A nanobody against a cyanobacterial WcaF family acetyltransferase

A tyrosine on one of the target's strands offers a binder both an aromatic ring to lean on and a hydroxyl to hydrogen-bond with. Nearby are threonines, glutamines and acidic residues. The target is a WcaF family extracellular polysaccharide biosynthesis acetyltransferase from Cyanophyceae, and the binder is a 122-residue nanobody. Every structure and binding effect here is computed, not measured.

Target sequence: MRLDQYSLGSYTPGAPYWKQMLWYFVGSPLVQSYYLPFSGPKVWLLRRFGAQIGQGVRIKPGVRVKFPWRLTIGDYVWIGENAWLDNLAEITIESHVCISQDVYLCTGNHDWNHPSFALRTASIYIQQGSWLAARSVVGPGVTICLKLKQI

Starting nanobody: EVQLQASGGGFVQPGGSLRLSCAASGATSNIFAMGWFRQAPGKEREFVSAILARNPDIHYYADSVKGRFTISRDNSKNTVYLQMNSLRAEDTATYYCAWSTGGSRPEYYDYWGQGTQVTVSS

Predicted starting complex, target first:
């Protein structure tokens, strides 16, 4: 691992630089705020930055979203206090999912065996009816699902 | 409001192939998932396949069609395709395109397009 050789490779955040800066300095702090307890304004703001979010979504204080334009949430999803949606790649959360406090959804990792320490990303998918317990960590490319009796 | 237009049905011999298309128009940003269902005469409507709108790598198939049917999407045209290979007589049905607002499981598709007929016979 050579941090002086660090490279992003072909990775792109998927939005113009101005949108990334506006989200970083204004949008993300407002969504994280403990002084804004209501989910409605936070959901509206996430949608303005490109998130697809259904109805009845609840977002507790301290929730972090890396890139709203890579976030898809169904209906009646609850996102607990200080959950971290680190979506360098897509995060998709189906309806009726509960994400407890301090959950970390991590879509990125690095190739620590390579001198460039290159970023590796993979999407996270959370299927309907799932409950992620407090302080759970979900790594890149993981699918959380309920096993169906039949399809 | 979303409008769905299904097309591509027809007659084919057993072992043949068809490709169905479902074009979505209108308020397509509301679509969470799109799916295919089928109904043979005298039978209940059954799930065939589904694909997520913003995450098309996430897709599903009924067990009866796995390995033979492929669902895909054209991002530039808001169109979902169902490639049906190795068709059998039991695949004969009216095929319906449907969409959902927040789930991919068969019970969450509340909005339906008109069907297209697929007939597999020798």
């Amino acid at each position: 691992m050579r941090l002086d050789q660090y490279s992003l490779g072909s990775y792109t955040p998927g939005a113009p630089y101005w949108k990334q800066m506006l989200w970083y300095f204004v949008g993300s702090p407002l969504v994280q705020s403990y002084y804004l307890p209501f989910s409605g304004p936070k959901v509206w703001l996430l949608r303005r930055f490109g998130a697809q979010i259904g109805q009845g979504v609840r977002i507790k204080p301290g929730v972090r979203v890396k890139f709203p334009w890579r976030l898809t949430i169904g209906d009646y999803v609850w996102i607990g206090e200080n959950a971290w949606l680190d979506n360098l790649a897509e995060i998709t959360i189906e309806s009726h999912v509960c994400i407890s406090q301090d959950v970390y959804l991590c879509t990125g990792n690095h190739d620590w065996n390579h001198p460039s320490f290159a970023l590796r990303t993979a999407s996270i998918y959370i299927q309907q009816g799932s409950w992620l317990a407090a302080r759970s960590v979900v790594g890149p490319g993981v699918t959380i699902c309920l096993k169906l009796k039949q399809i | 409001e979303v409008q769905l237009q299904a097309s591509g049905g027809g007659f084919v011999q057993p072992g043949g192939s068809l490709r169905l298309s479902c074009a979505a128009s209108g308020a397509t940003s509301n679509i969470f998932a799109m799916g295919w269902f089928r109904q043979a005469p005298g039978k209940e409507r059954e799930f065939v396949s589904a694909i997520l709108a913003r995450n098309p790598d996430i897709h599903y198939y009924a067990d009866s069609v796995k390995g033979r049917f492929t669902i895909s999407r054209d991002n530039s045209k808001n169109t979902v395709y169902l490639q049906m290979n190795s068709l059998r007589a039991e695949d004969t049905a009216t095929y319906y395109c449907a969409w959902s607002t927040g789930g991919s499981r068969p019970e969450y598709y509340d909005y339906w397009g008109q069907g297209t007929q697929v007939t597999v016979s020798s």

Numbering runs sequentially along each chain. The tyrosine is the target's Y125. Each round mutates the nanobody and compares the variant with the parent sequence, the best design so far.

Does R54W affect how the nanobody binds? It seems to: predicted binding weakens. In CDR2, R54 hydrogen-bonds to the backbone of target G50 and W69 and rests against Q52. The variant cannot be placed reliably, perhaps because tryptophan lacks arginine's flexible reach and spread of hydrogen-bond donors.

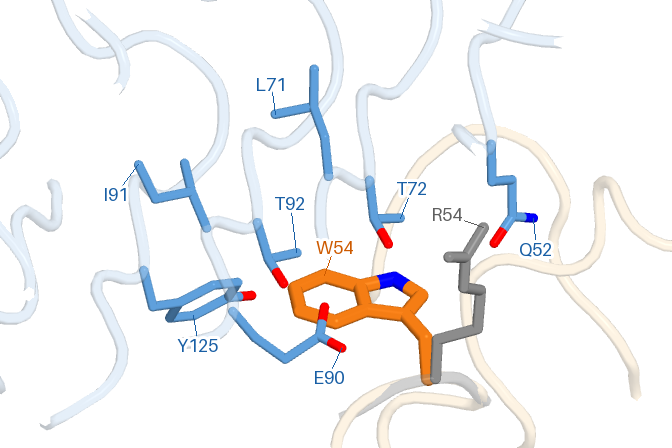
R54W laid onto the parent's pose near target Q52, L71 and T72, with the old side chain gray, the new one orange and target residues blue. In every panel, a dashed line is a polar contact in that particular model; a bond that most other predictions lack is treated as absent in the text.

Is I31Y an improvement or a regression? A predicted regression. This CDR1 residue bonds to target Q52 through its backbone, and with tyrosine the binding mode becomes uncertain. A backbone contact alone does not explain why the side chain matters.

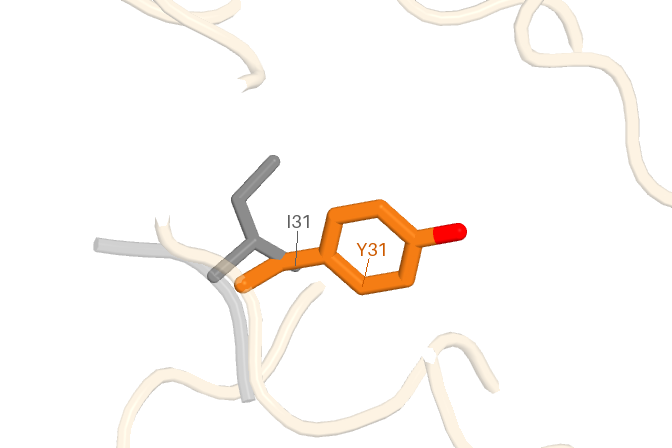
I31Y, with no target residue close enough to draw.

Is S29Y harmful or helpful to the complex? Harmful, as modelled. S29, also in CDR1, makes its own backbone hydrogen bond to target Q52. No dependable arrangement emerges with tyrosine, whose bulk may disturb the loop.

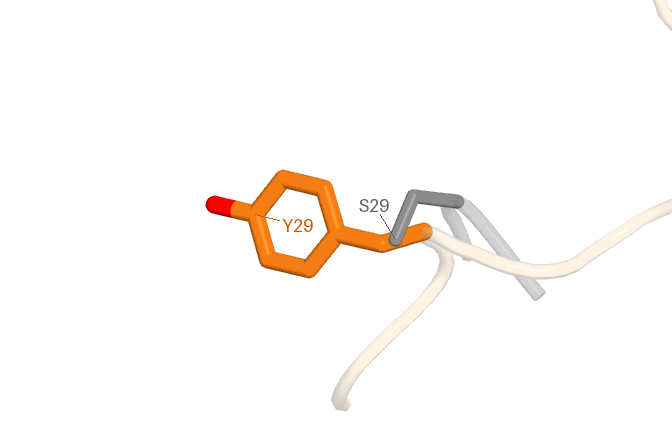
S29Y, with no target residue near enough to show.

Would F32Y be beneficial, detrimental or neutral? Detrimental, by prediction. The CDR1 phenylalanine lies against target T72, G74, T92 and E94. Adding just a hydroxyl leaves the placement in doubt, suggesting little room at the ring's tip.

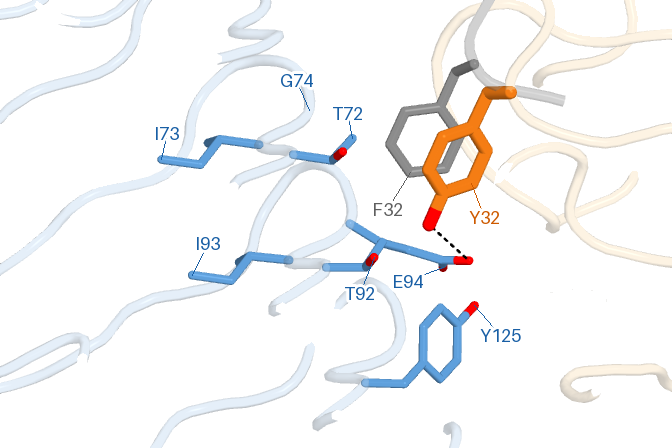
F32Y beside target T72, G74, T92 and E94.

Does N55H retain less affinity than the parent sequence? Yes, it is expected to. N55 in CDR2 hydrogen-bonds to target T92, while the histidine variant has no trustworthy pose. A ring may fit poorly where the small amide sits.

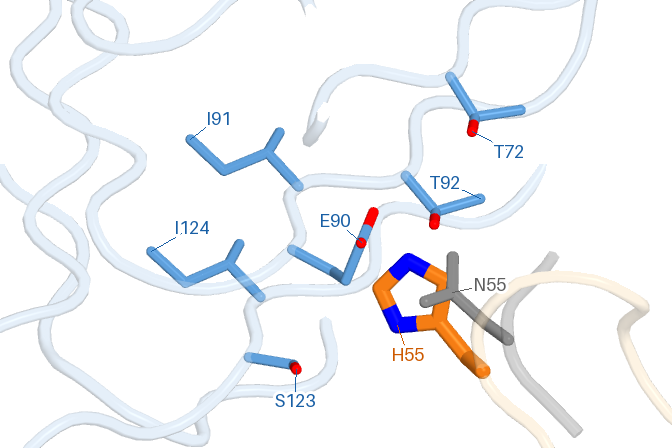
N55H near target T72, T92 and S123.

Does S104A affect binding? It seems to: predicted binding improves, and the mutation is kept. In CDR3, serine hydrogen-bonds to target E94 and Y125, whereas alanine only grazes them. Meanwhile the nanobody's F32 gains contact with target I93. Those serine bonds may be worth less than the cost of taking a hydroxyl out of water.

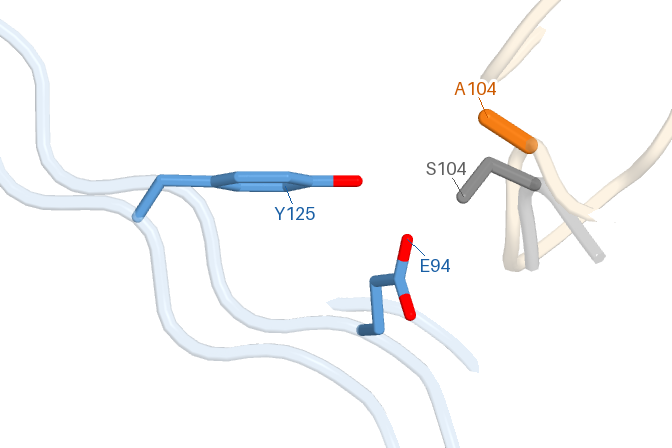
S104A beside target E94 and Y125.

Is I31K a step forward or back? A large step back in computed binding. Isoleucine's backbone bond to target Q52 gives way to an uncertain complex. Since tyrosine also loses here, isoleucine may help hold CDR1 in shape.

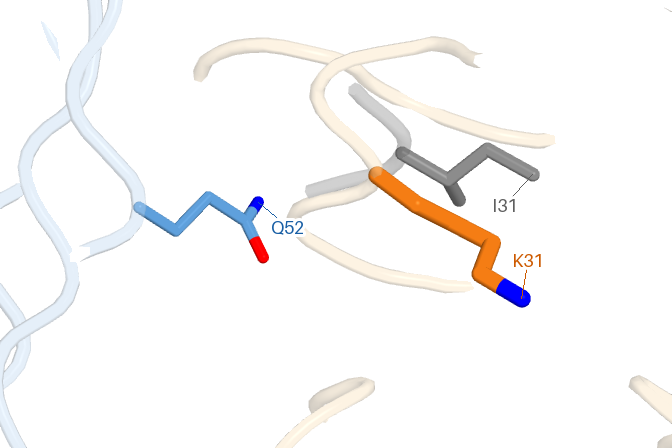
I31K near target Q52.

Is N30Q+T101R harmful or helpful? Helpful, as modelled, and both mutations carry forward. Position 30 in CDR1 brushes target Q52 before and after. In CDR3, threonine's hydrogen bond to target D75 becomes an arginine salt bridge. That charge pairing is a plausible cause, but neither mutation is tried alone.

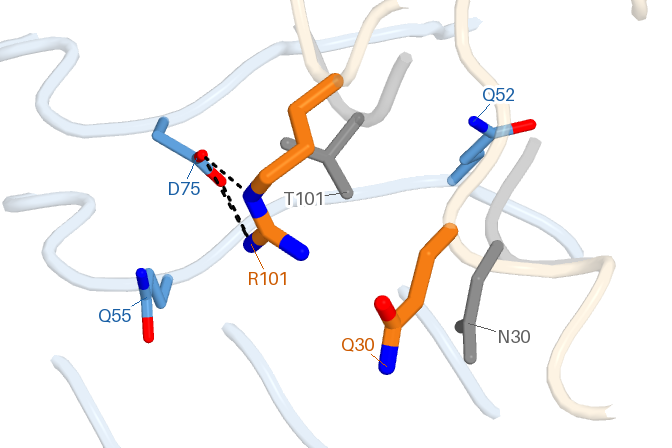
N30Q+T101R with target Q52, Q55 and D75.

Which describes G103K+E107D: beneficial, detrimental or neutral? Strongly detrimental, by prediction. In CDR3, G103 skims target E94 and Q128, and E107 has no lasting target contact. The variant cannot be positioned with confidence. Lysine might crowd the site or aspartate might alter the loop, and this round cannot separate them.

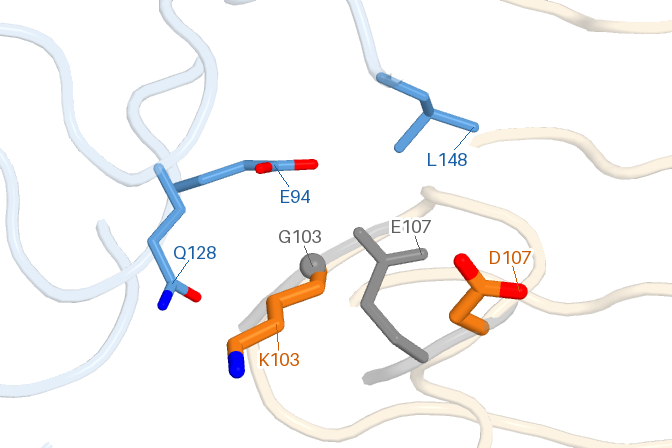
G103K+E107D with target E94, Q128 and L148.

Does G103A retain less affinity than its parent? No, it is expected to hold more, and it joins the parent sequence. Alanine sits against target E94 and Q128, which glycine hardly reaches, and the nanobody's R54 adds a bond to the backbone of target L71. The methyl group probably fills a small gap and may steady CDR3.

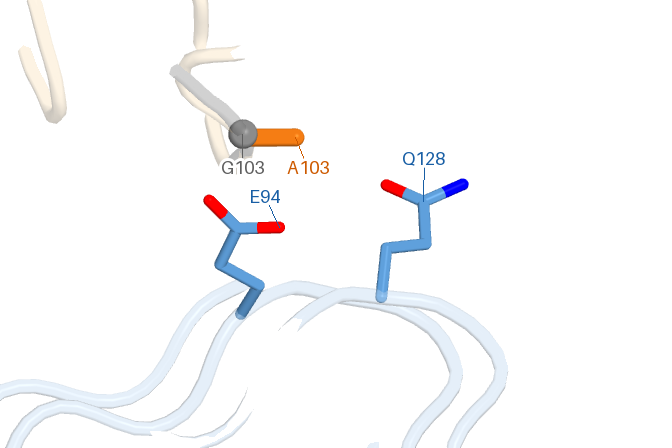
G103A beside target E94 and Q128.

Does R54N change binding? It seems to: predicted binding weakens sharply. Arginine now bonds to target T72 and the backbone of G50, W69 and L71, while lying against Q52. Asparagine gives no convincing complex. It is polar too, but probably too short to span these partners.

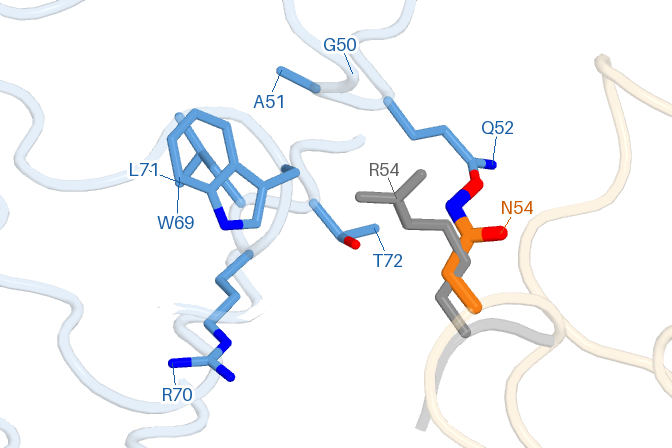
R54N among target G50, Q52, W69, L71 and T72.

Is R101T+A103G an improvement or a regression? A predicted regression. The salt bridge to target D75 reverts to a hydrogen bond, and glycine only brushes E94. The nanobody's R54 loses target L71, though Y60 and Y108 gain bonds to target Q127 and Q128. Either reversal could contribute to the loss.

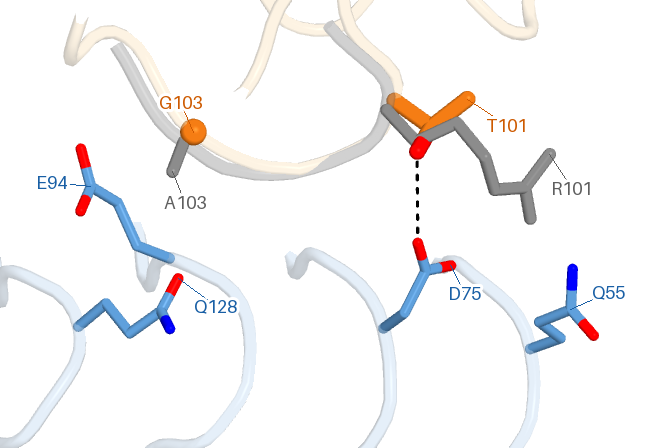
R101T+A103G with target D75, E94 and Q128.

Does F32W+R54G harm or help the complex? It does great harm, as modelled, and leaves no reliable pose. A larger ring replaces the one lying on target T72, T92 and E94, and glycine removes the arginine that reaches the target's backbone. Both positions lose with earlier single mutations, so either could be responsible.

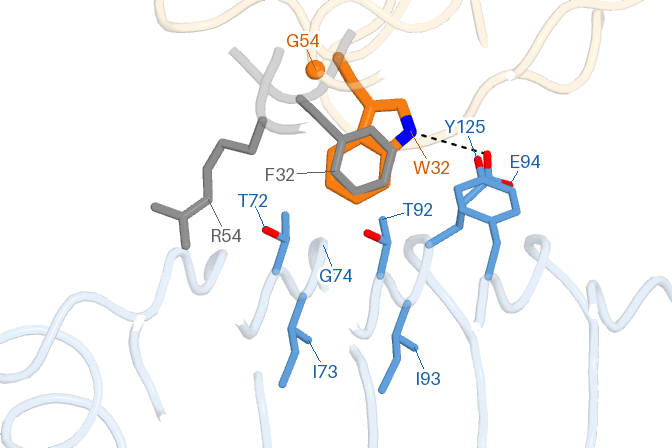
F32W+R54G with target T72, T92, E94 and Y125.

Is F32Y+R101T beneficial, detrimental or neutral? Strongly detrimental, by prediction. It adds a hydroxyl to the ring facing target T72, T92 and E94 and removes the charge paired with D75. The placement becomes unclear, as with F32Y alone in an earlier parent, so the share due to R101T is unknown.

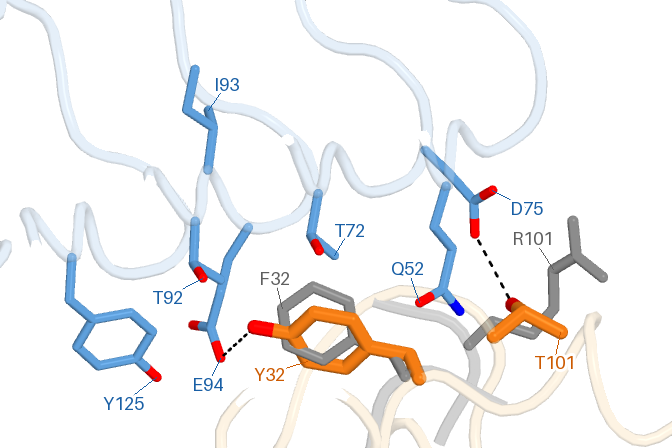
F32Y+R101T with target T72, D75, T92 and E94.

Does A103T retain less affinity than the parent sequence? No, it is expected to retain about the same, and alanine stays. Threonine keeps the contacts with target E94 and Q128 and adds a hydrogen bond to E94. That bond may merely replace one with water.

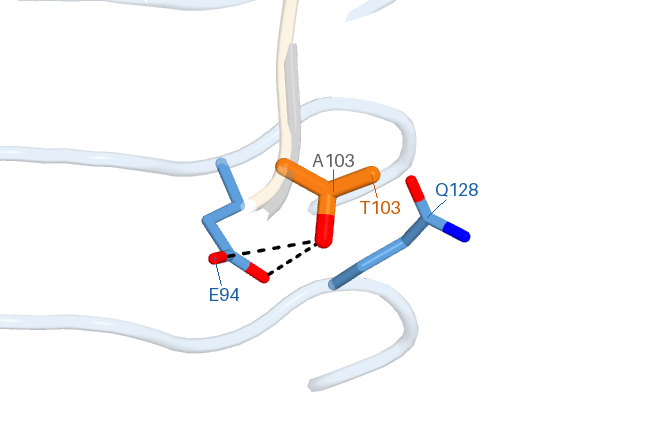
A103T beside target E94 and Q128.

Does L52V affect binding? It seems to: predicted binding improves, and valine is kept. Both CDR2 side chains lie against target Y125. Elsewhere, the nanobody's F32 reaches Y125, N55 bonds to target S123 and R105 meets target Q127, while R54 loses its bond to L71. The shorter side chain may let its neighbors settle better around the tyrosine.

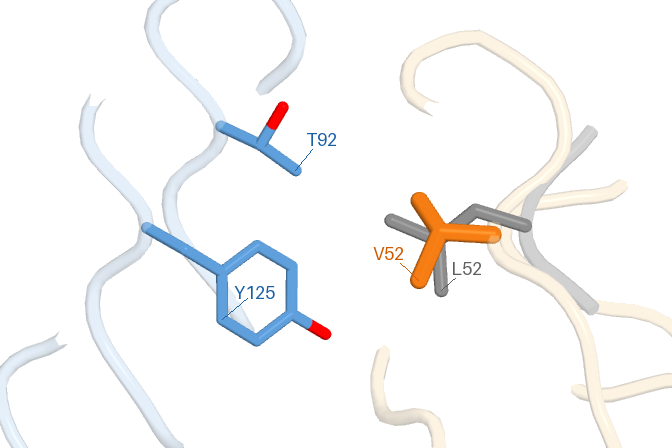
L52V beside target T92 and Y125.

Is R101Y an improvement or a regression? A large predicted regression. Tyrosine still touches target D75 but cannot form a salt bridge, and the nanobody's R105 loses target Q127. This single mutation supports the inference that positive charge matters opposite D75.

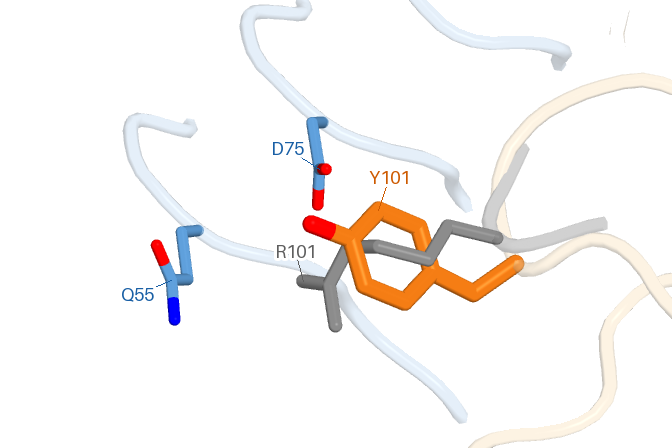
R101Y near target Q55 and D75.

Is R105K harmful or helpful? Neither: it is modelled as roughly neutral, and arginine stays. In CDR3, arginine rests against target Q127, whereas lysine hydrogen-bonds to it. Either long, positive side chain appears to suit this spot.

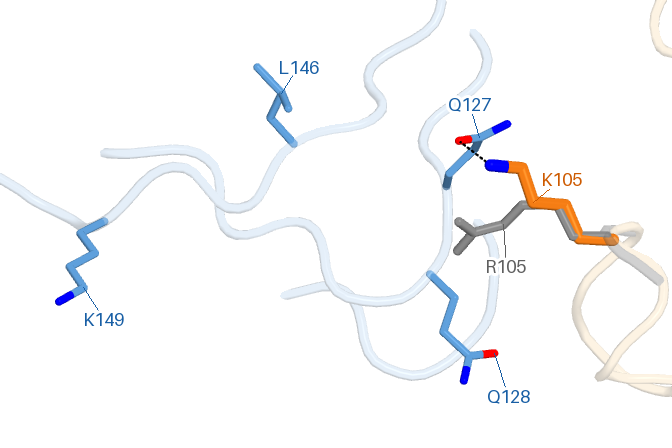
R105K near target Q127, Q128 and L146.

Which design comes out best overall? The one carrying N30Q+L52V+T101R+G103A+S104A. Its predicted binding is far better than the starting nanobody's, although confidence in the modelled interface is only moderate.

Final nanobody: EVQLQASGGGFVQPGGSLRLSCAASGATSQIFAMGWFRQAPGKEREFVSAIVARNPDIHYYADSVKGRFTISRDNSKNTVYLQMNSLRAEDTATYYCAWSRGAARPEYYDYWGQGTQVTVSS

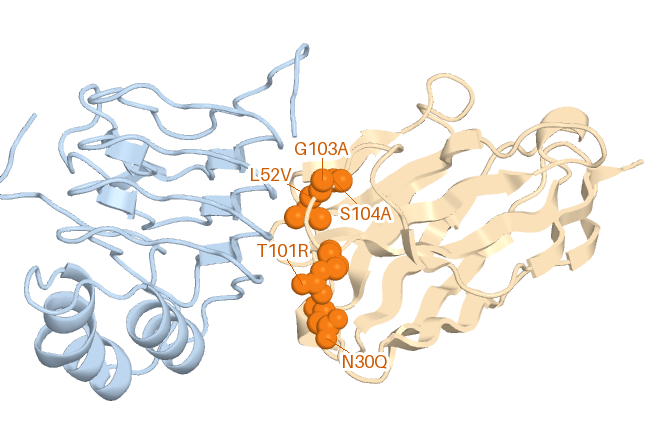
The whole final complex, with the target pale blue, the nanobody pale orange and side chains that differ from the start as orange spheres.

What does this target want from a binder? The predictions favor a phenylalanine at nanobody position 32, spread across target T72, G74, T92, I93, E94 and Y125, with the aliphatic V52 and I58 also against Y125. They favor arginine at two places: position 54, reaching target T72 and the backbone of G50 and W69, and position 101, pairing with D75.

In CDR3 they favor small residues beside target E94: alanine or threonine at 103 and alanine at 104, next to G102, whose backbone bonds to target S95. Position 105 accepts arginine or lysine. The nanobody's S29 and I31, which meet target Q52 through their backbones, and N55, which ends up bonded to target S123, fare better than the replacements tried.

The predictions argue against tyrosine at 29, 31, 32 or 101, lysine at 31, histidine at 55, and giving up R54. They also caution against adding a hydroxyl just to gain a hydrogen bond, since near target E94 a plain methyl group does as well or better.